# Minibinder edits against an Ancylostoma PDZ domain protein

Target, a PDZ/DHR/GLGF domain protein from Ancylostoma: MSYETISVRMNRSDPSIRWGFTLRQQGNRIVVATVDRDSLSDKAGMKSGDEVDTVCGRNAVNMSVNEANSIVDSSYQEVHFNLRRWALSQLFRAETN

Starting design, a 63-residue minibinder: MEEVEIEVERKPDGMVSLIVRRKLNGGNTLEVIYRFSDEDFAYVFRRILRRLRRNAVVRFRIV

Co-folded model of the target and the binder:
Amino acid sequence: MSYETISVRMNRSDPSIRWGFTLRQQGNRIVVATVDRDSLSDKAGMKSGDEVDTVCGRNAVNMSVNEANSIVDSSYQEVHFNLRRWALSQLFRAETN
Amino acid sequence: MEEVEIEVERKPDGMVSLIVRRKLNGGNTLEVIYRFSDEDFAYVFRRILRRLRRNAVVRFRIV
């Protein structure tokens, strides 16, 4: 089973601008739960189901979602995620074309 | 006006990094780096370009 690795760095000019994502716990991993339409996260191409490998440089494996949310909440102007997105070979390619 | 910079970096291990930097209205910026195998390049690149065709100034370079 193949996957793509996606690094997403978002910088906002004002802390009142929402990033537009939520996170949920999935076993010992964190995944992107929702992405608000037309948000920074949506424009960056984040998708529900993306697995989070790192949160702002911190290893997210075995990290609680509460800790991940705390890191994001303390990040005023910038967040950085390394994401993993699984693709069932030709099926995922057909889905996006 | 939105500015978009796209860089393609070919790695020695057969992987490709596609770097997409967007400078949005209002001073927000996005930097998204996709890393994938060479065989998937056309598919991923086309997907990204479809998202960027509106009212954007696009600069392209190969690194």

In the starting design, the binder's third strand runs along the target strand spanning T5 to N11, joined by backbone hydrogen bonds. Side chains from that binder strand also reach a target helix bearing L40, K43 and A44. At one end of the pairing lies the target's S13 loop, and at the other the binder's helix approaches target E4 and the C-terminal region.

All structures and binding changes here come from a computer model's assessment of predicted interfaces, and none is measured. Each trial edits the running best and is compared with it.

## 1. T29->S

Binder T29, on the third strand, pairs its backbone with target N11. The edit is predicted to be tolerated, and the starting design remains the running best. Serine keeps the pairing, which suggests that threonine's methyl group adds little.

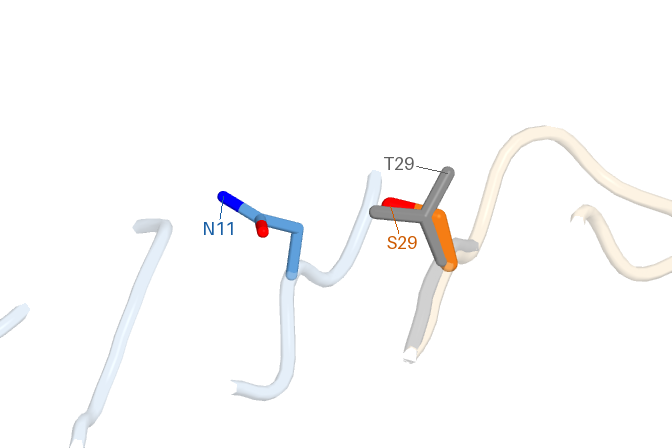
T29->S beside target N11, with the old side chain gray, the new one orange and target residues blue. These views use one predicted model apiece and draw its polar contacts as dashes; some don't hold up in repeat predictions, and the text doesn't count them.

## 2. R35->E/R46->T

Binder R35 pairs with the backbone of target T5, while R46, in the binder's helix, has no lasting contact. Predicted binding is essentially unchanged, and neither edit is kept. E35 makes the same hydrogen bond and T46 stays clear of the target. Reversing the charge at 35 probably matters little because the contact belongs to the main chain.

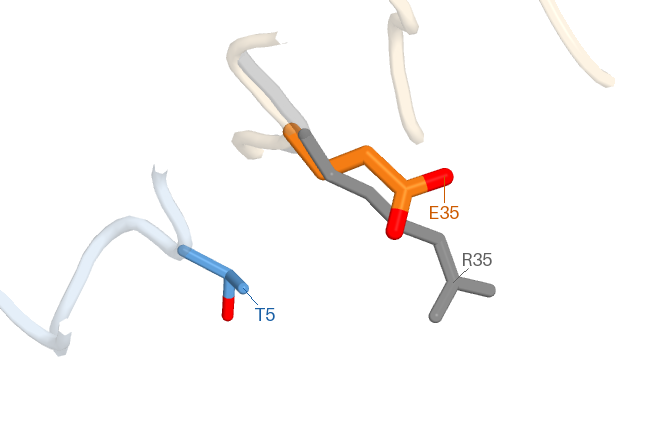
R35->E beside target T5.

## 3. L24->D/L30->Y/I33->T

On the binder's second strand, L24 grazes target L40 and K43. L30 nestles among target M10, L40, K43 and A44, and I33 both pairs with and rests against target S7.

This variant is far less likely to bind, by the model, and is dropped. It cannot be placed reliably on the target, so there are no new contacts to read. A charge at 24 and a bulky, polar ring at 30 could each disturb a largely nonpolar patch, but the effects of the three edits cannot be separated.

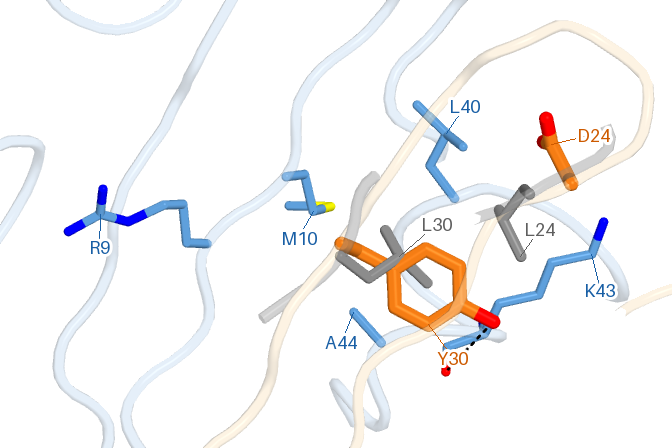
L30->Y and L24->D near target M10, L40, K43 and A44.

## 4. R22->Q/L30->V

Binder R22 hydrogen bonds to the backbone of target K43, whose side of the helix also meets binder L30. The pair is expected to reduce affinity and is not carried forward.

Q22 preserves the hydrogen bond. V30 still touches target M10, L40 and A44 but falls short of K43, which binder L24 now contacts. Binder R35 also loses its pairing with target T5. Valine may be too short to fill the space, though it is not tested alone.

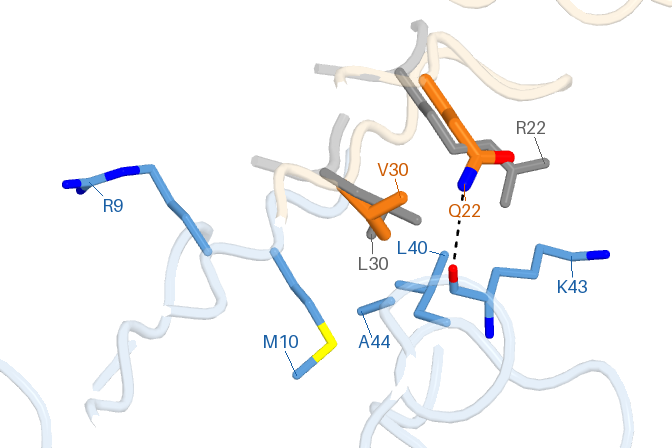
L30->V and R22->Q near target M10, L40, K43 and A44.

## 5. N28->S/E39->R

Binder N28 hydrogen bonds to both the backbone and side chain of target S13 and leans on target L40. E39, in a binder loop, has no stable contact. The result is a predicted gain, and this design becomes the running best.

S28 keeps the bonds to S13 and gives up L40, while R39 makes no lasting contact. A compact hydroxyl may fit the loop more comfortably than an amide, but the charge change at 39 could also contribute.

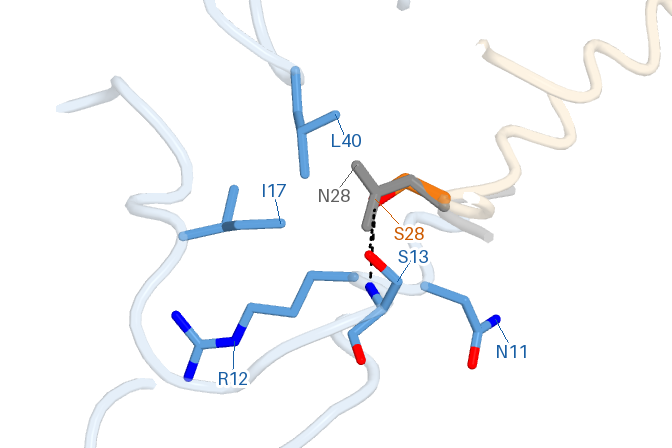
N28->S near target N11, R12, S13 and L40.

## 6. G27->N/S28->G/D40->A

Binder G27 only brushes target S13, S28 hydrogen bonds to it, and loop residue D40 lightly touches target F92. The variant is expected to be a much weaker binder, so the running best stands.

N27 gains a backbone bond to S13, but G28 merely skims target N11, R12 and S13, and A40 has no persistent contact. Losing the serine's hydrogen bonds is a plausible cause. Moving a glycine may also change how the binder turns into its third strand.

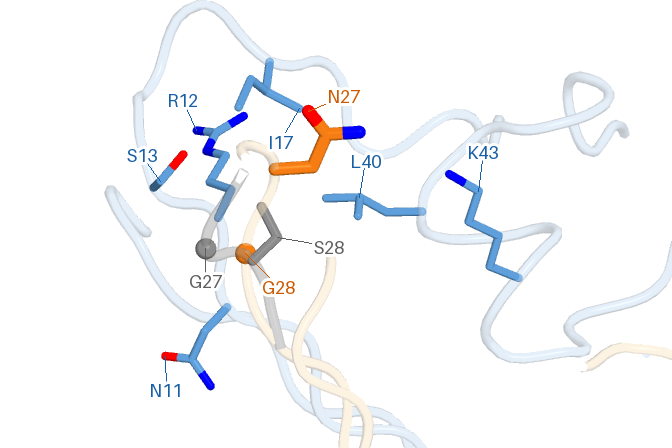
S28->G and G27->N near target N11, R12 and S13.

## 7. L30->F

Binder L30 sits against target M10, L40, K43 and A44. Phenylalanine here is predicted to be damaging and is not kept.

F30 retains M10, K43 and A44 but loses L40. Around it, binder S28 picks up target L40, V32 reaches target V8, and R22 loses its bond to target K43. The rigid ring seems to force its neighbors to adjust. Together with the valine and tyrosine variants, this single edit suggests that leucine's shape matters as well as its hydrophobicity.

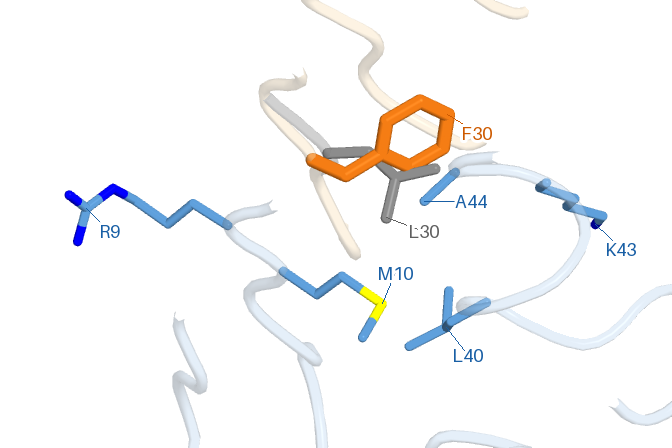
L30->F among target M10, L40, K43 and A44.

## 8. L24->K/R39->K

Binder L24 lies against target K43, and R39 has no regular partner. The model predicts a large loss, and both edits are discarded. No dependable bound arrangement emerges. Since R39->K is conservative, suspicion falls on placing a lysine beside the target's own. However, the variant with aspartate at 24 also fared badly, so losing nonpolar contact may matter more than the sign of the charge. Neither variant isolates this position.

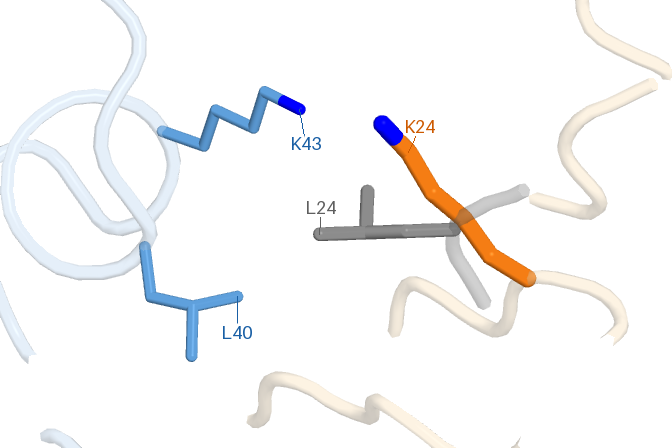
L24->K near target L40 and K43.

## 9. V32->T

Binder V32, midway along the paired strand, rests on target A44. The edit is expected to enhance affinity and joins the running best.

T32 hydrogen bonds to the backbone of A44. Binder R22 now also lies against target K43, while the salt bridge from binder E31 to target R9 disappears. Threonine keeps valine's branched, strand-friendly shape and adds a hydroxyl, which probably satisfies an exposed backbone group at the end of the target helix.

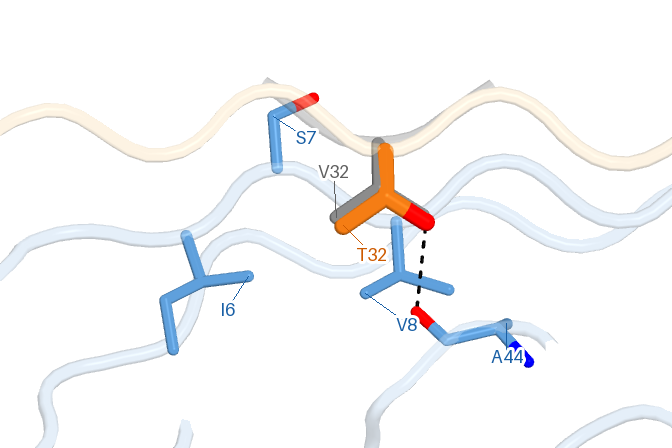
V32->T near target I6, S7, V8 and A44.

## 10. E5->D

Binder E5, on the first strand, has no sustained contact with the target. The model sees no real difference, and E5 stays. Aspartate makes no contact either, as expected for a shorter side chain of the same charge away from the interface.

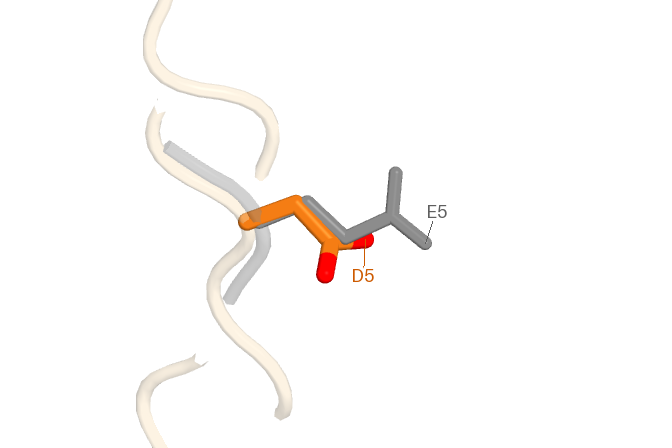
E5->D, with no target residue close enough to be drawn.

## 11. R47->E

Binder R47, in the helix, forms a salt bridge with target E4 but also sits near the positive charge of target R85. Reversing its charge gives a predicted loss, and arginine is retained.

E47 touches target F92, and binder Y43 shifts from target L88 to T96. Losing the bridge to E4 apparently costs more than is recovered by easing repulsion from R85.

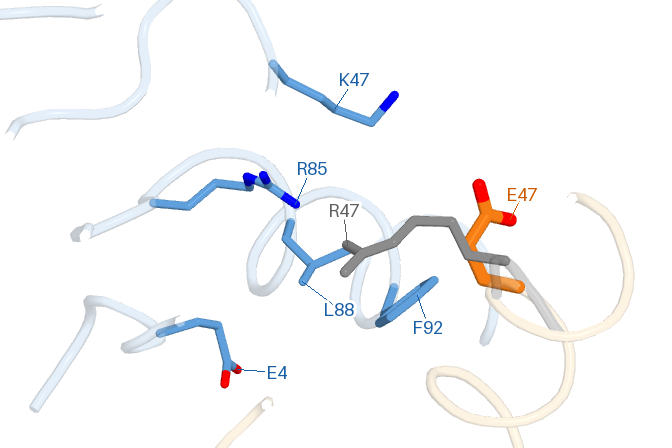
R47->E near target E4, R85, L88 and F92.

## 12. R35->Y/V44->D

Binder R35 pairs with target T5, and V44, in the helix, makes glancing contact with target E4 and L88. By the model, this design is less likely to bind, and it is set aside.

Y35 keeps the pairing and adds side-chain contact with T5, while D44 puts a negative charge near E4. Binder Y43 loses target L88 and F92, and R47 moves away from target R85. Binder E31 and I33 regain side-chain contacts with target R9 and S7. Repulsion at 44 is the likelier cause, since 35 accepted glutamate earlier, though tyrosine may share the blame.

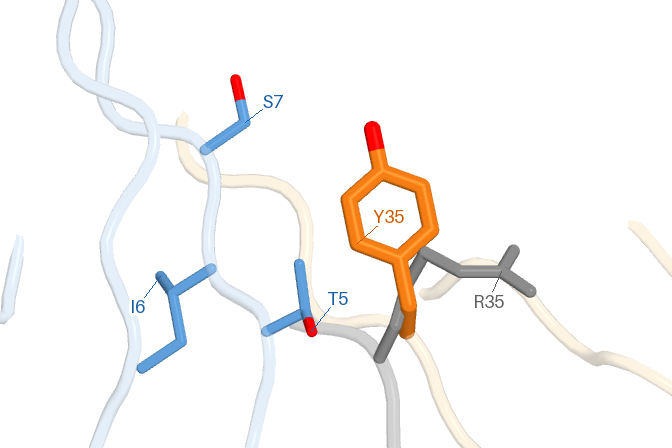
R35->Y beside target T5, I6 and S7.

## 13. R21->L

Binder R21, on the second strand, has no consistent target contact. Expected affinity holds about level, and the running best is unchanged. L21 does not engage the target either. The bridge from binder E31 to target R9 returns without evident benefit, suggesting that it contributes little.

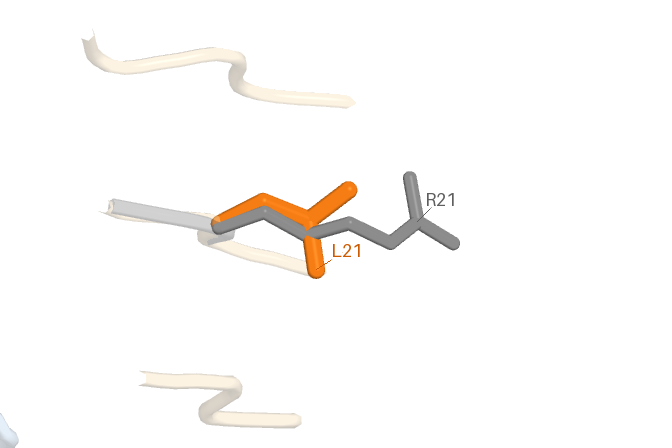
R21->L, with no target residue near enough to be shown.

## 14. L18->I/N25->V/R51->S

Binder L18, on the second strand, and N25, in a loop, lack stable contacts. R51, in the helix, forms a salt bridge with target D42 at this stage. The combination is predicted to be advantageous, and all three edits enter the running best.

None of the new residues holds a target contact, and the bridge to D42 is gone. The contacts do not explain the gain, and no single edit can be credited.

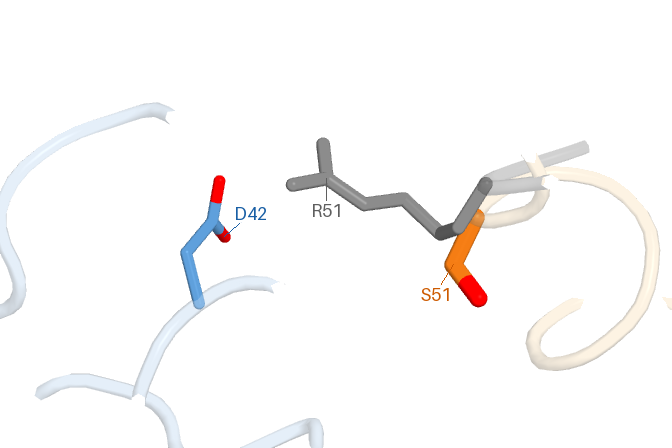
R51->S near target D42.

## 15. R22->E

Binder R22 lies against target K43 and hydrogen bonds to its backbone. Glutamate is predicted to be about neutral and is not adopted. E22 only grazes K43, forming no salt bridge despite the opposite charge. The arginine's contacts therefore look dispensable, which points toward position 30 as the source of the predicted loss in trial 4.

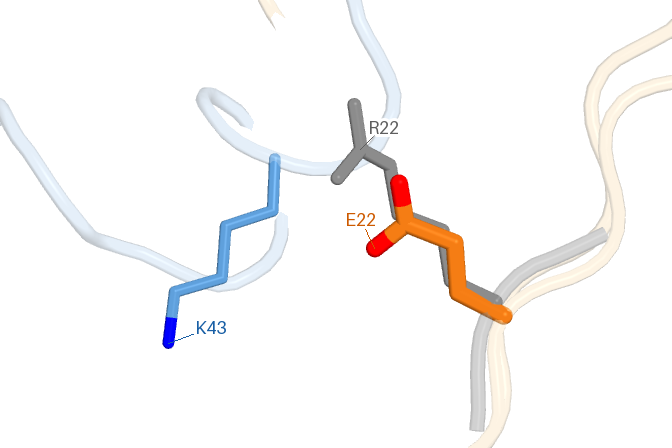
R22->E beside target K43.

## 16. N55->I

Binder N55 sits in a loop with no lasting target contact. Predicted binding scarcely moves, so N55 remains. I55 also stays off the target. Nearby, binder R53 loses its salt bridge with target D38, a contact that appears to carry little weight.

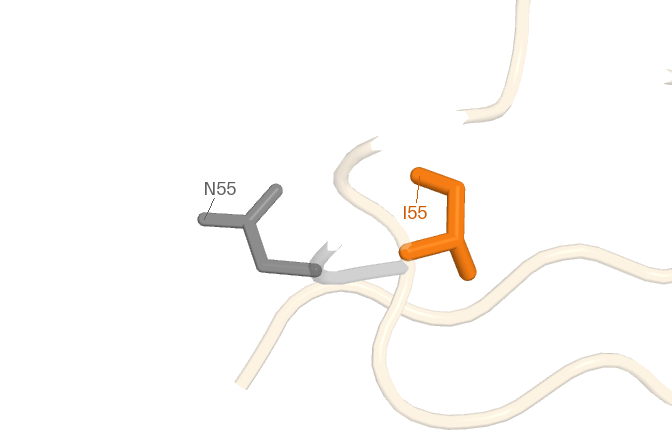
N55->I, with no target residue within drawing range.

## 17. I33->H/Y43->I/R47->H

Binder I33 pairs with the backbone of target S7, Y43 rests on target L91, and R47 bridges to target E4 near R85. This design is expected to be a weaker binder and is not kept.

H33 preserves the pairing, I43 only brushes target L88, and H47 touches L91 with no bridge to E4. Binder E2 also loses its salt bridge with target K43. The loss of the E4 bridge echoes trial 11, although reduced contact at 43 or a poorer strand residue at 33 may contribute.

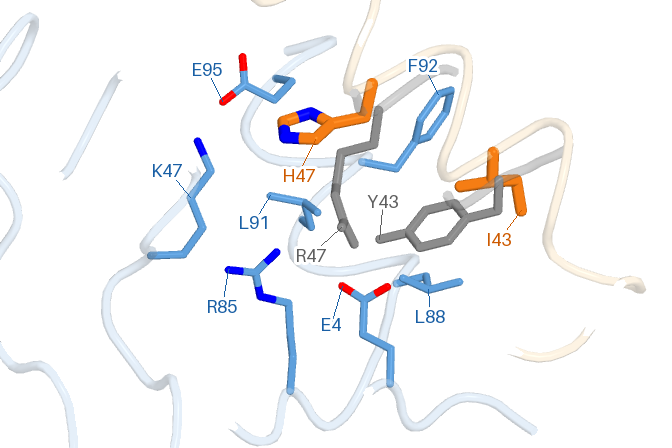
Y43->I and R47->H near target E4, R85, L88 and L91.

## The final design

The overall best is the design from trial 14: MEEVEIEVERKPDGMVSIIVRRKLVGGSTLETIYRFSDRDFAYVFRRILRSLRRNAVVRFRIV

It carries L18->I/N25->V/N28->S/V32->T/E39->R/R51->S. It is expected to be a much stronger binder than the starting design, and its interface is predicted with confidence.

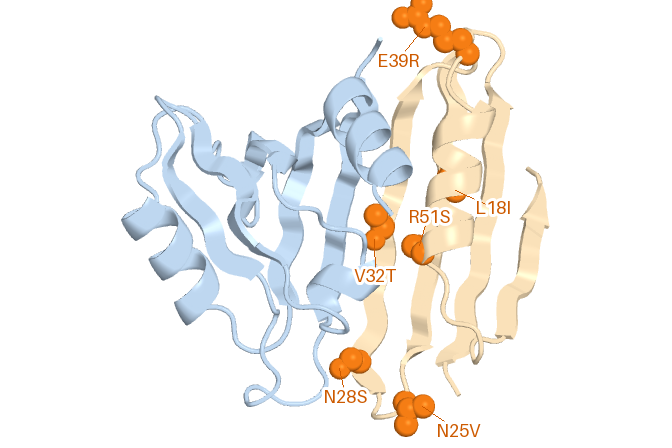
The whole final complex, with the target pale blue, the binder pale orange and side chains that differ from the start as orange spheres.

## What this target wants

The predictions favor a binder strand whose positions 29, 31, 33 and 35 pair with the backbone of target N11, R9, S7 and T5, with binder Y34 resting on target I6. Side-chain identity looks flexible at 29 and 35. The side chains facing the target's helix and loop appear more demanding: leucine at 30 for the M10, L40, K43 and A44 patch, threonine at 32 for the A44 backbone, and a small hydrogen-bonding residue such as serine at 28 for S13. In the binder's helix, the model favors arginine at 47 opposite target E4.

The predictions argue against an aromatic ring at 30 and an acid at 47. With less certainty, because these came with other edits, they also disfavor valine at 30, a charge at 24, glycine at 28, an acid at 44 and replacing Y43 with isoleucine. The peripheral salt bridges to target R9, D38 and D42 appear optional.